The target was the RWD domain of the mouse E3 ubiquitin-protein ligase RNF25.

Target sequence: SEVEVLESIYLDELQVMKGNGRSPWEIFITLHPATAEVQDSQFVCFTLVLRIPVQYPHEVPQISIRNPRGLSDEQIHKISQALGHVAKEGLGTAMLYELIEKGKEILTDN

Starting antibody Fv, numbered sequentially along each chain: VH: QVQLVQSGAEVKKPGSSVKVSCKASGYTSSISPLSWVRQAPGQGLEWMGRIGPVLGYPNYAQKFQGRVTITADKSTSTAYMELSSLRSEDTAVYYCARREISSYGDTATEYWGQGTTVTVSS VL: QSVLTQPPSASGTPGQRVTISCSGSSSNIGILGVNWYQQLPGTAPKLLIYDDDARARGVPDRFSGSKSGTSASLAISGLQSEDEADYYCAAIDSSLAERVFGGGIKLTVL

Backbone model:
Amino acid sequence: SEVEVLESIYLDELQVMKGNGRSPWEIFITLHPATAEVQDSQFVCFTLVLRIPVQYPHEVPQISIRNPRGLSDEQIHKISQALGHVAKEGLGTAMLYELIEKGKEILTDN
Amino acid sequence: QVQLVQSGAEVKKPGSSVKVSCKASGYTSSISPLSWVRQAPGQGLEWMGRIGPVLGYPNYAQKFQGRVTITADKSTSTAYMELSSLRSEDTAVYYCARREISSYGDTATEYWGQGTTVTVSS
Amino acid sequence: QSVLTQPPSASGTPGQRVTISCSGSSSNIGILGVNWYQQLPGTAPKLLIYDDDARARGVPDRFSGSKSGTSASLAISGLQSEDEADYYCAAIDSSLAERVFGGGIKLTVL
């Protein structure tokens, strides 16, 4: 039901790939800065991929960044580390929304 | 500057419930959960649970599962912890806490409420 | 018994280096970040160290954290009288899916 809530929030921005039997679910969302008033920041983005293991939320999702634009290799590494920390802090509870919003926060602040 | 301001001290009888509030004063853009931690007199810290900042999904320590309910009201920036079926062992100072961490996680601080003393006596 | 084990007390003299220990397991300290807290009498705890070795904002560099296997340490160099306090380690335990604290250690500065 967490994924259903995310789908209602992000609508067509979120893509969901259901697992095959015991295979993990994956969700995909391309993130942009949340600054609606500044169009120049729209050239900075990346696609967040979250692979959700069978034991989620007692095991953190696998976090991948794809198709980054306007970001250096160092920034991509830092984003991955920050998202990893958020996932660890959320162990035992639903954390996918927090991961998505953290990604957006990083792009907005930088 | 962010502050967490908790409701005042309470004296309760065994078997009753208590609901402690924790209001954030100031504004924050941080996406961090809020935790509840208690400390009995002369004892250590004990994590009770947390609530996520937006969707409001709680996570409770097994010791308190079934007796604790943690909620949040985003419109008032206030979180609540309710503990039912109180016993004398629940006498403690109850704290709310929230980590504020930079976008990349390379700097952090934690805001703690001032604590709420709950005394359970017959 | 606490999931994380700390000795009940420690002592040192001003200017010395003291090390405060915290023992855990492969389900917590072995795979998840360790936080350290200082609690002065009559006050709320203060975050000193997060994610094993990162200092919280405003914490002097004479406080340092480290981890080896399933054990963590907080080192305080240049010990000062105002360092007399209770110190707690904390980590998320993946088996319990909850945050756990050590029992605390009272540091006396003599």

All structures and binding effects here were computed rather than measured, so they may be mistaken.

The first mutant, heavy R50K with light L32D/A97H/R99N, came out behind in the prediction. Heavy Lys50 still hydrogen-bonded to the target backbone, light Asp32 formed a salt bridge with target Lys88, and light His97 engaged target His58. However, light Asn99 gave up the arginine's salt bridge to target Glu89. That loss may have outweighed the gains, although none of the four swaps was tested alone.

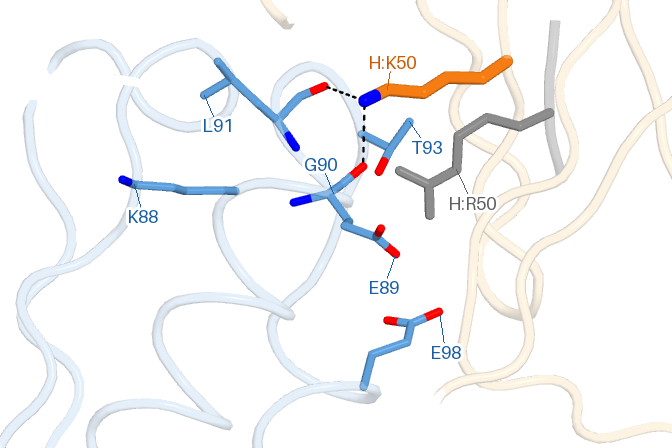
Heavy R50K is shown near target Glu89, Leu91 and Thr93, with the old side chain gray, the new one orange and target residues blue. Dashes in these pictures mark polar contacts in a single prediction; the text follows the consensus of the predictions, so the two can differ.

Heavy V54W/I101Y was far less likely to bind, by the model. Heavy Val54 had rested against target Tyr97, and heavy Ile101 had grazed target Lys102. The mutant could not be placed reliably on the target, so crowding by the larger rings was only a possible explanation.

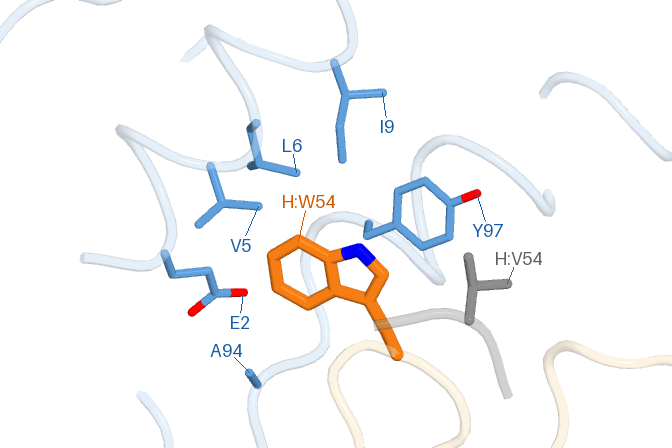
Heavy V54W is shown with target Val5, Ile9, Ala94 and Tyr97.

Heavy S29R/S103Y fell far behind the starting design in the prediction. Heavy Ser29 had only brushed target Glu105, but heavy Ser103 had hydrogen-bonded to target Asp109 and, through its backbone, to target Lys102. Again no dependable binding geometry emerged, leaving it unclear which enlarged side chain was responsible.

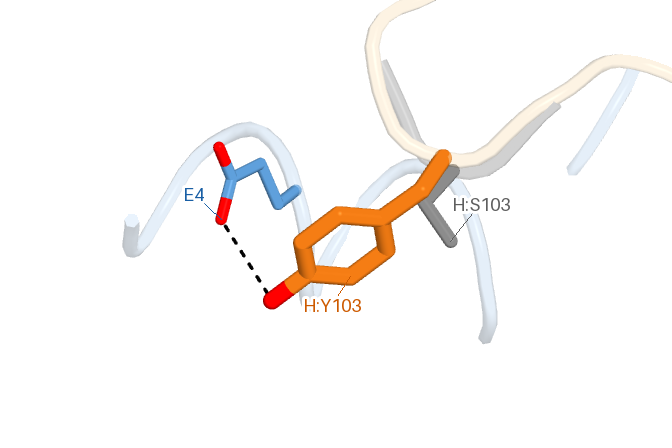
Heavy S103Y is shown with target Glu4, with the old binder laid onto the new pose.

With heavy G52F/R99F, the modelled interface improved. Heavy Gly52, lacking a side chain, had hardly reached target Glu98, whereas phenylalanine lay against target Gly90, Thr93, Ala94, Met95 and Glu98. Heavy Phe99 packed against target Glu89, which the arginine had only skimmed. Filling unused space with nonpolar rings probably helped, though the credit could not be divided between them. Both swaps were carried forward in the new running best.

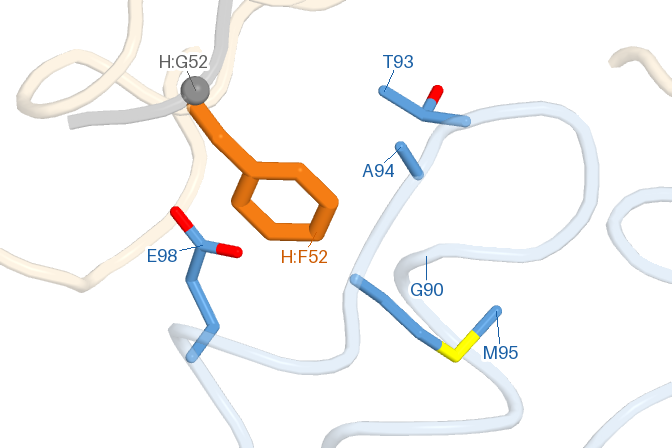
Heavy G52F is shown among target Gly90, Thr93, Ala94, Met95 and Glu98.

Heavy S32D/Y104L with light A97S came out about level with the running best in the prediction. Heavy Asp32 gained a salt bridge to target Lys102, and light Ser97 added a hydrogen bond to target His58, while heavy Leu104 lost the tyrosine's packing against target Asp109. New polar contacts must repay the cost of shedding water, which may have limited their value. The swaps were not kept.

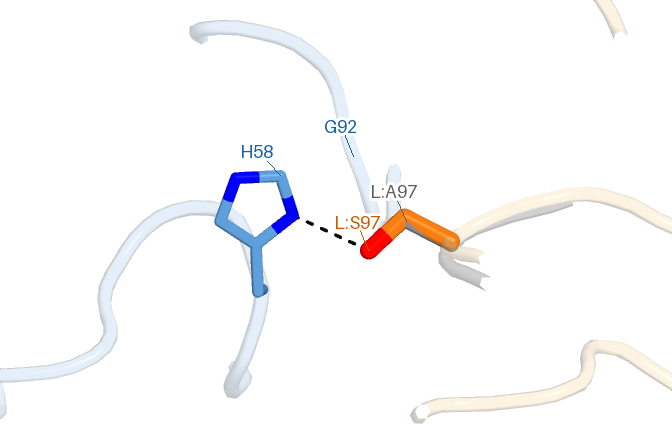
Light A97S is shown beside target His58 and Gly92.

Heavy Y104L/G105F left the predicted outcome essentially unchanged. Heavy residue 104 traded target Asp109 for target Gln75, Ile106 and Asn110. Heavy Phe105 found no lasting partner where glycine had made glancing contact, so this glycine-to-phenylalanine swap supplied no steady packing of its own. The running best stood.

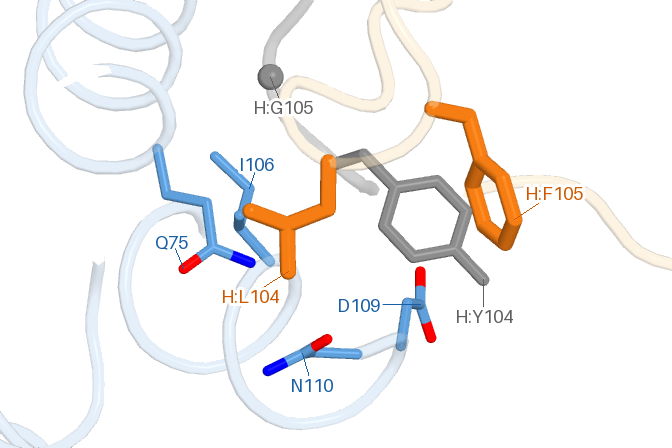
Heavy Y104L/G105F is shown with target Gln75, Ile106, Asp109 and Asn110, with the old binder superimposed on the new pose.

The modelled interface deteriorated sharply with heavy R50Y/F99H. Heavy Arg50 had hydrogen-bonded to target Thr93 and to the backbone of target Glu89, Gly90 and Leu91. Tyrosine preserved only part of that network, while heavy His99 kept the packing on target Glu89 and added a hydrogen bond to target His85. Arginine's spread of donors may have suited this stretch of backbone better, but replacing heavy Phe99 with a more polar ring could also have been costly.

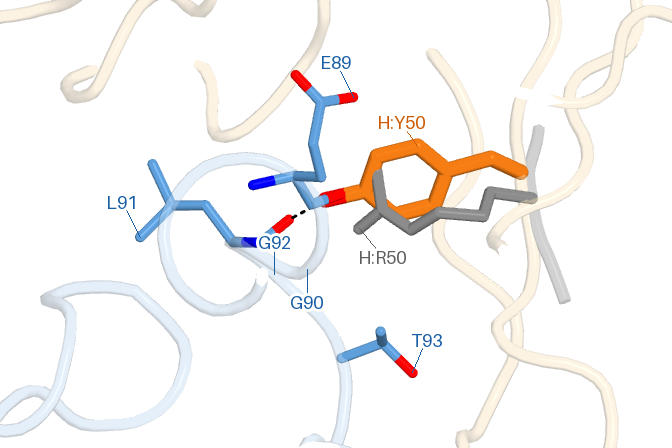
Heavy R50Y is shown against the target stretch from Glu89 to Thr93.

Heavy Y57F/N59S/S103K/Y104S was about as likely to bind as the running best, by the model, and was set aside. Heavy Phe57 still covered target Ala94, suggesting that this contact needed no hydroxyl. Heavy Ser59 loosened from target Gly92 and heavy Lys103 lost the hydrogen bond to target Asp109. Backbone hydrogen bonds from heavy Ser104 to target Lys78, Asp109 and Asn110 perhaps compensated.

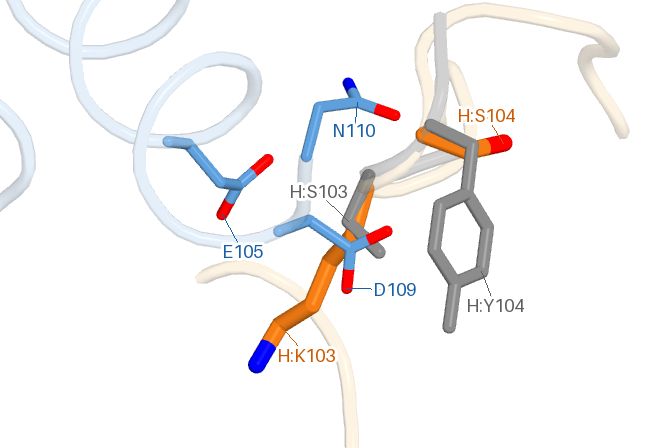
Heavy S103K/Y104S is shown near target Glu105, Asp109 and Asn110.

Heavy S102Y/S103T with light L32W came out ahead in the prediction. Heavy residue 103 left target Glu105 and Asp109 to pack against target Lys78, Ile79 and Ile106 and hydrogen-bond to target Asn110. Threonine's methyl and hydroxyl plausibly suited that mixed surface. Light Trp32 lay against target Val60 and Lys88, where leucine had made little contact, while heavy Tyr102 had no steady partner. All three swaps entered the running best, with their separate contributions unknown.

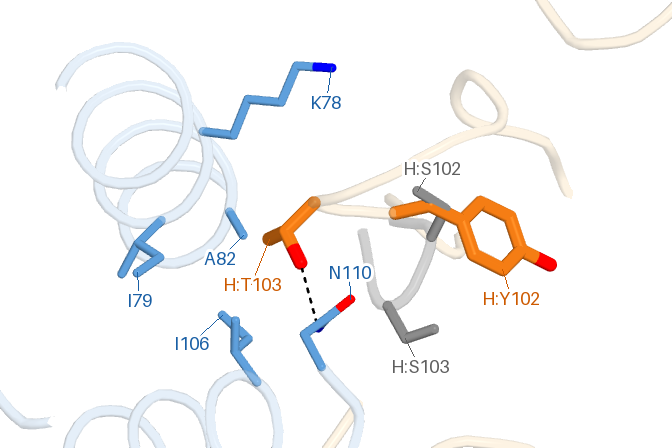
Heavy S102Y/S103T is shown with target Lys78, Ile79, Ile106 and Asn110, with the old binder overlaid on the new pose.

Heavy Y102S/Y104L with light I31L/V34A was less likely to bind, by the model. Heavy Tyr104 had leaned on target Gln75 and Asn110, whereas leucine scarcely reached the latter. The other swapped positions made no lasting target contact before or after. Hydrogen bonds from heavy Tyr27 to target Asp109 and from heavy Ser29 to target Lys102 also disappeared, so some of the cost may have been indirect.

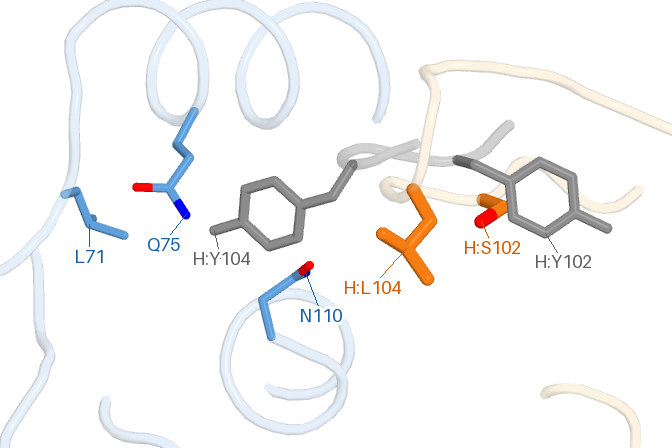
Heavy Y102S/Y104L is shown with target Leu71, Gln75 and Asn110.

Heavy I31V/Y104L ended far behind the running best in the prediction. Heavy Val31 retained the isoleucine's contacts with target Glu98, Glu101 and Lys102, and heavy Leu104 even added target Ile79 and Ile106. The same hydrogen bonds from heavy Tyr27 and Ser29 were lost, but others formed, and the contacts did not explain so large a drop.

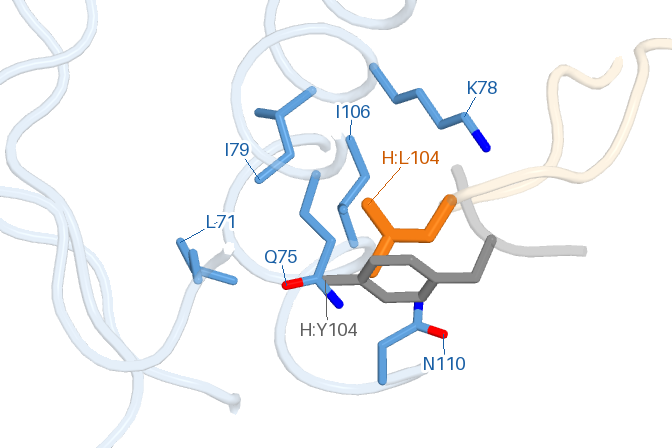
Heavy Y104L is shown with target Gln75, Ile79, Ile106 and Asn110.

For heavy I31V/Y104L with light A54E, the prediction was roughly a tie, and the running best stayed. Heavy Val31 lost target Glu98, while heavy Leu104 packed broadly and made a backbone hydrogen bond to target Asn110. Only light A54E separated this mutant from the much poorer previous one, yet the glutamate merely grazed target Gln81. Its direct contact could hardly account for the recovery.

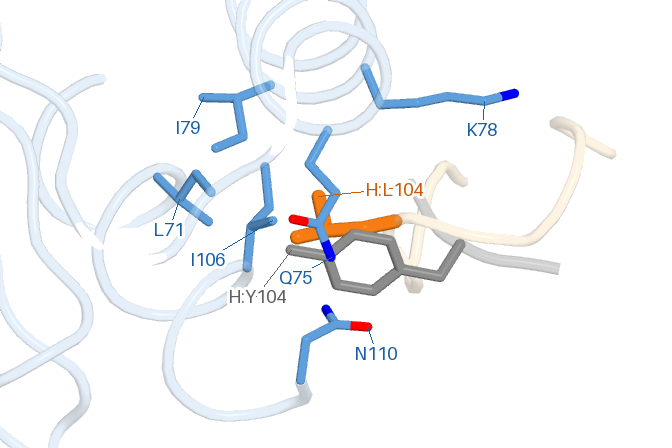
Heavy Y104L is shown beside target Gln75, Lys78, Ile79, Ile106 and Asn110.

With heavy V54T/Y104L, the modelled interface deteriorated. Heavy Thr54 stayed on target Tyr97 and gained a hydrogen bond to target Glu98, and heavy Leu104 added target Lys78 and Ile106. Meanwhile, heavy Arg50 lost its bond to target Thr93 and heavy Phe52 lost target Met95. A polar group at heavy position 54 may have unsettled its neighbours, though that swap was not isolated.

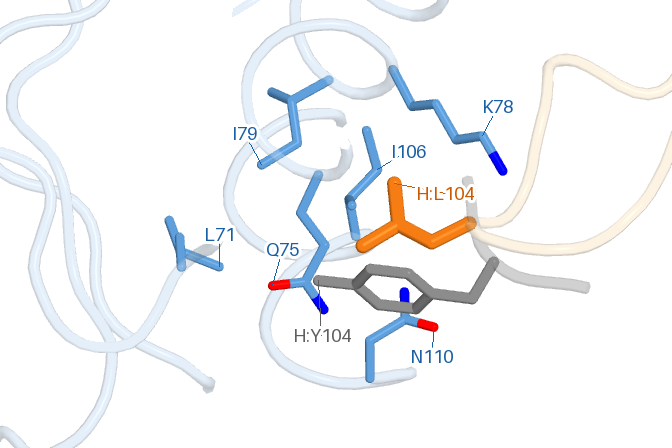
Heavy Y104L is shown near target Gln75, Lys78, Ile106 and Asn110.

The prediction put heavy T103S/Y104L with light W32L/A97S behind the running best. Heavy Ser103 lost the threonine's packing and only brushed target Asp109, and light Leu32 gave up the tryptophan's close contact with target Val60 and Lys88. Broader packing by heavy Leu104 and a hydrogen bond from light Ser97 to target His58 apparently did not make up the difference.

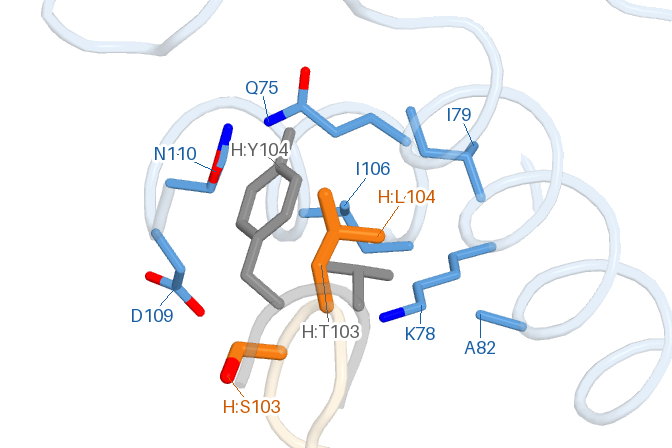
Heavy T103S/Y104L is shown with target Lys78, Ile79, Ile106, Asp109 and Asn110.

Light W32L/A54E made binding neither clearly more nor less likely, by the model, and was not retained. Light Leu32 held on to target Lys88 but lost target Val60, and light Glu54 again skimmed target Gln81. Either the tryptophan contributed little, or other changes, such as a new salt bridge from heavy Glu100 to target Lys102, offset its removal.

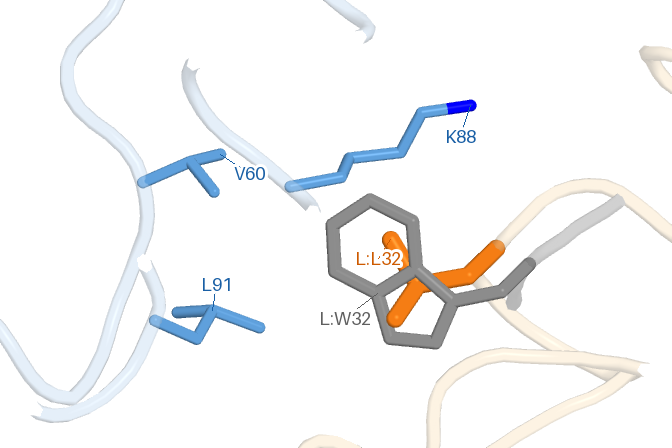
Light W32L is shown with target Val60, Lys88 and Leu91.

Heavy Y102S/T103S/Y104L with light A97S came out slightly ahead in the prediction and became the running best. Heavy Ser102 and Ser103 both gained backbone hydrogen bonds to target Lys102. Heavy Ser103 lay along target Glu105, Ile106 and Asp109, while heavy Leu104 took up the threonine's former packing on target Lys78 and Ile106. Light Ser97 bonded to target His58. Each swap had appeared in a losing mutant, so the small gain probably depended on the combination and on how the heavy CDR3 loop settled.

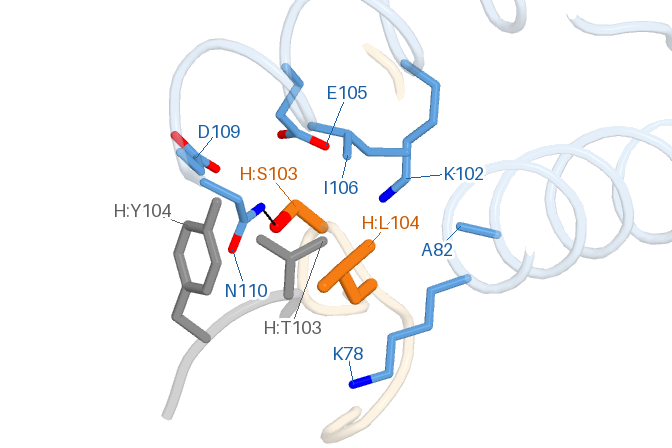
Heavy T103S/Y104L is shown with target Lys78, Lys102, Glu105, Ile106 and Asp109, with the old binder laid onto the new pose.

That mutant was the overall best and stood far ahead of the start in the prediction. It carried heavy G52F/R99F/Y104L and light L32W/A97S, with heavy positions 102 and 103 back at serine.

Final sequence: VH: QVQLVQSGAEVKKPGSSVKVSCKASGYTSSISPLSWVRQAPGQGLEWMGRIFPVLGYPNYAQKFQGRVTITADKSTSTAYMELSSLRSEDTAVYYCARFEISSLGDTATEYWGQGTTVTVSS VL: QSVLTQPPSASGTPGQRVTISCSGSSSNIGIWGVNWYQQLPGTAPKLLIYDDDARARGVPDRFSGSKSGTSASLAISGLQSEDEADYYCAAIDSSLSERVFGGGIKLTVL

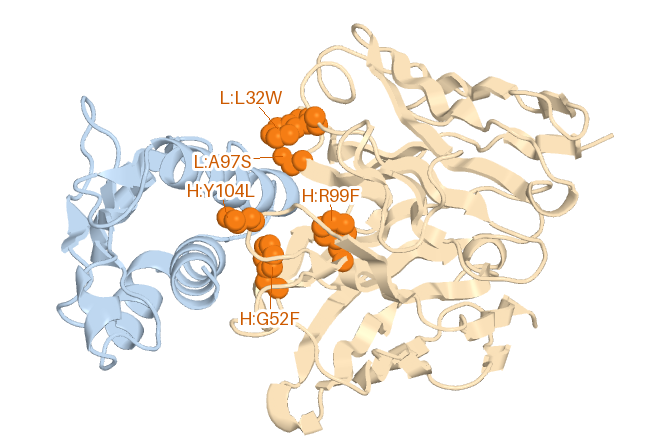
The whole final complex is shown with the target pale blue, the binder pale orange and the side chains that differ from the start as orange spheres.

Taken together, the predictions favored a binder that gripped the target from Glu89 to Glu98. Heavy Arg50 supplied hydrogen-bond donors, heavy Phe52 a broad nonpolar face, and light Arg99 a positive partner for target Glu89. Around them, the favored designs placed nonpolar heavy Val54 and Leu55 on target Tyr97, an aromatic ring at heavy position 57 on target Ala94, heavy Phe99 and Ile101 by target His85, and heavy Ile31 along target Glu98, Glu101 and Lys102.

At the edges, the predictions favored a hydrophobic side chain at light position 32 against target Lys88 and accepted a small hydroxyl-bearing one at light position 97 by target His58. Serine or threonine served at heavy position 103, while leucine at heavy position 104 depended on the accompanying swaps. The mutants to avoid, by the model, included those that replaced heavy Arg50 or light Arg99, put large aromatic rings at heavy positions 54 and 101 or at 103, or made heavy position 54 polar, although each of these changes was seen only alongside others.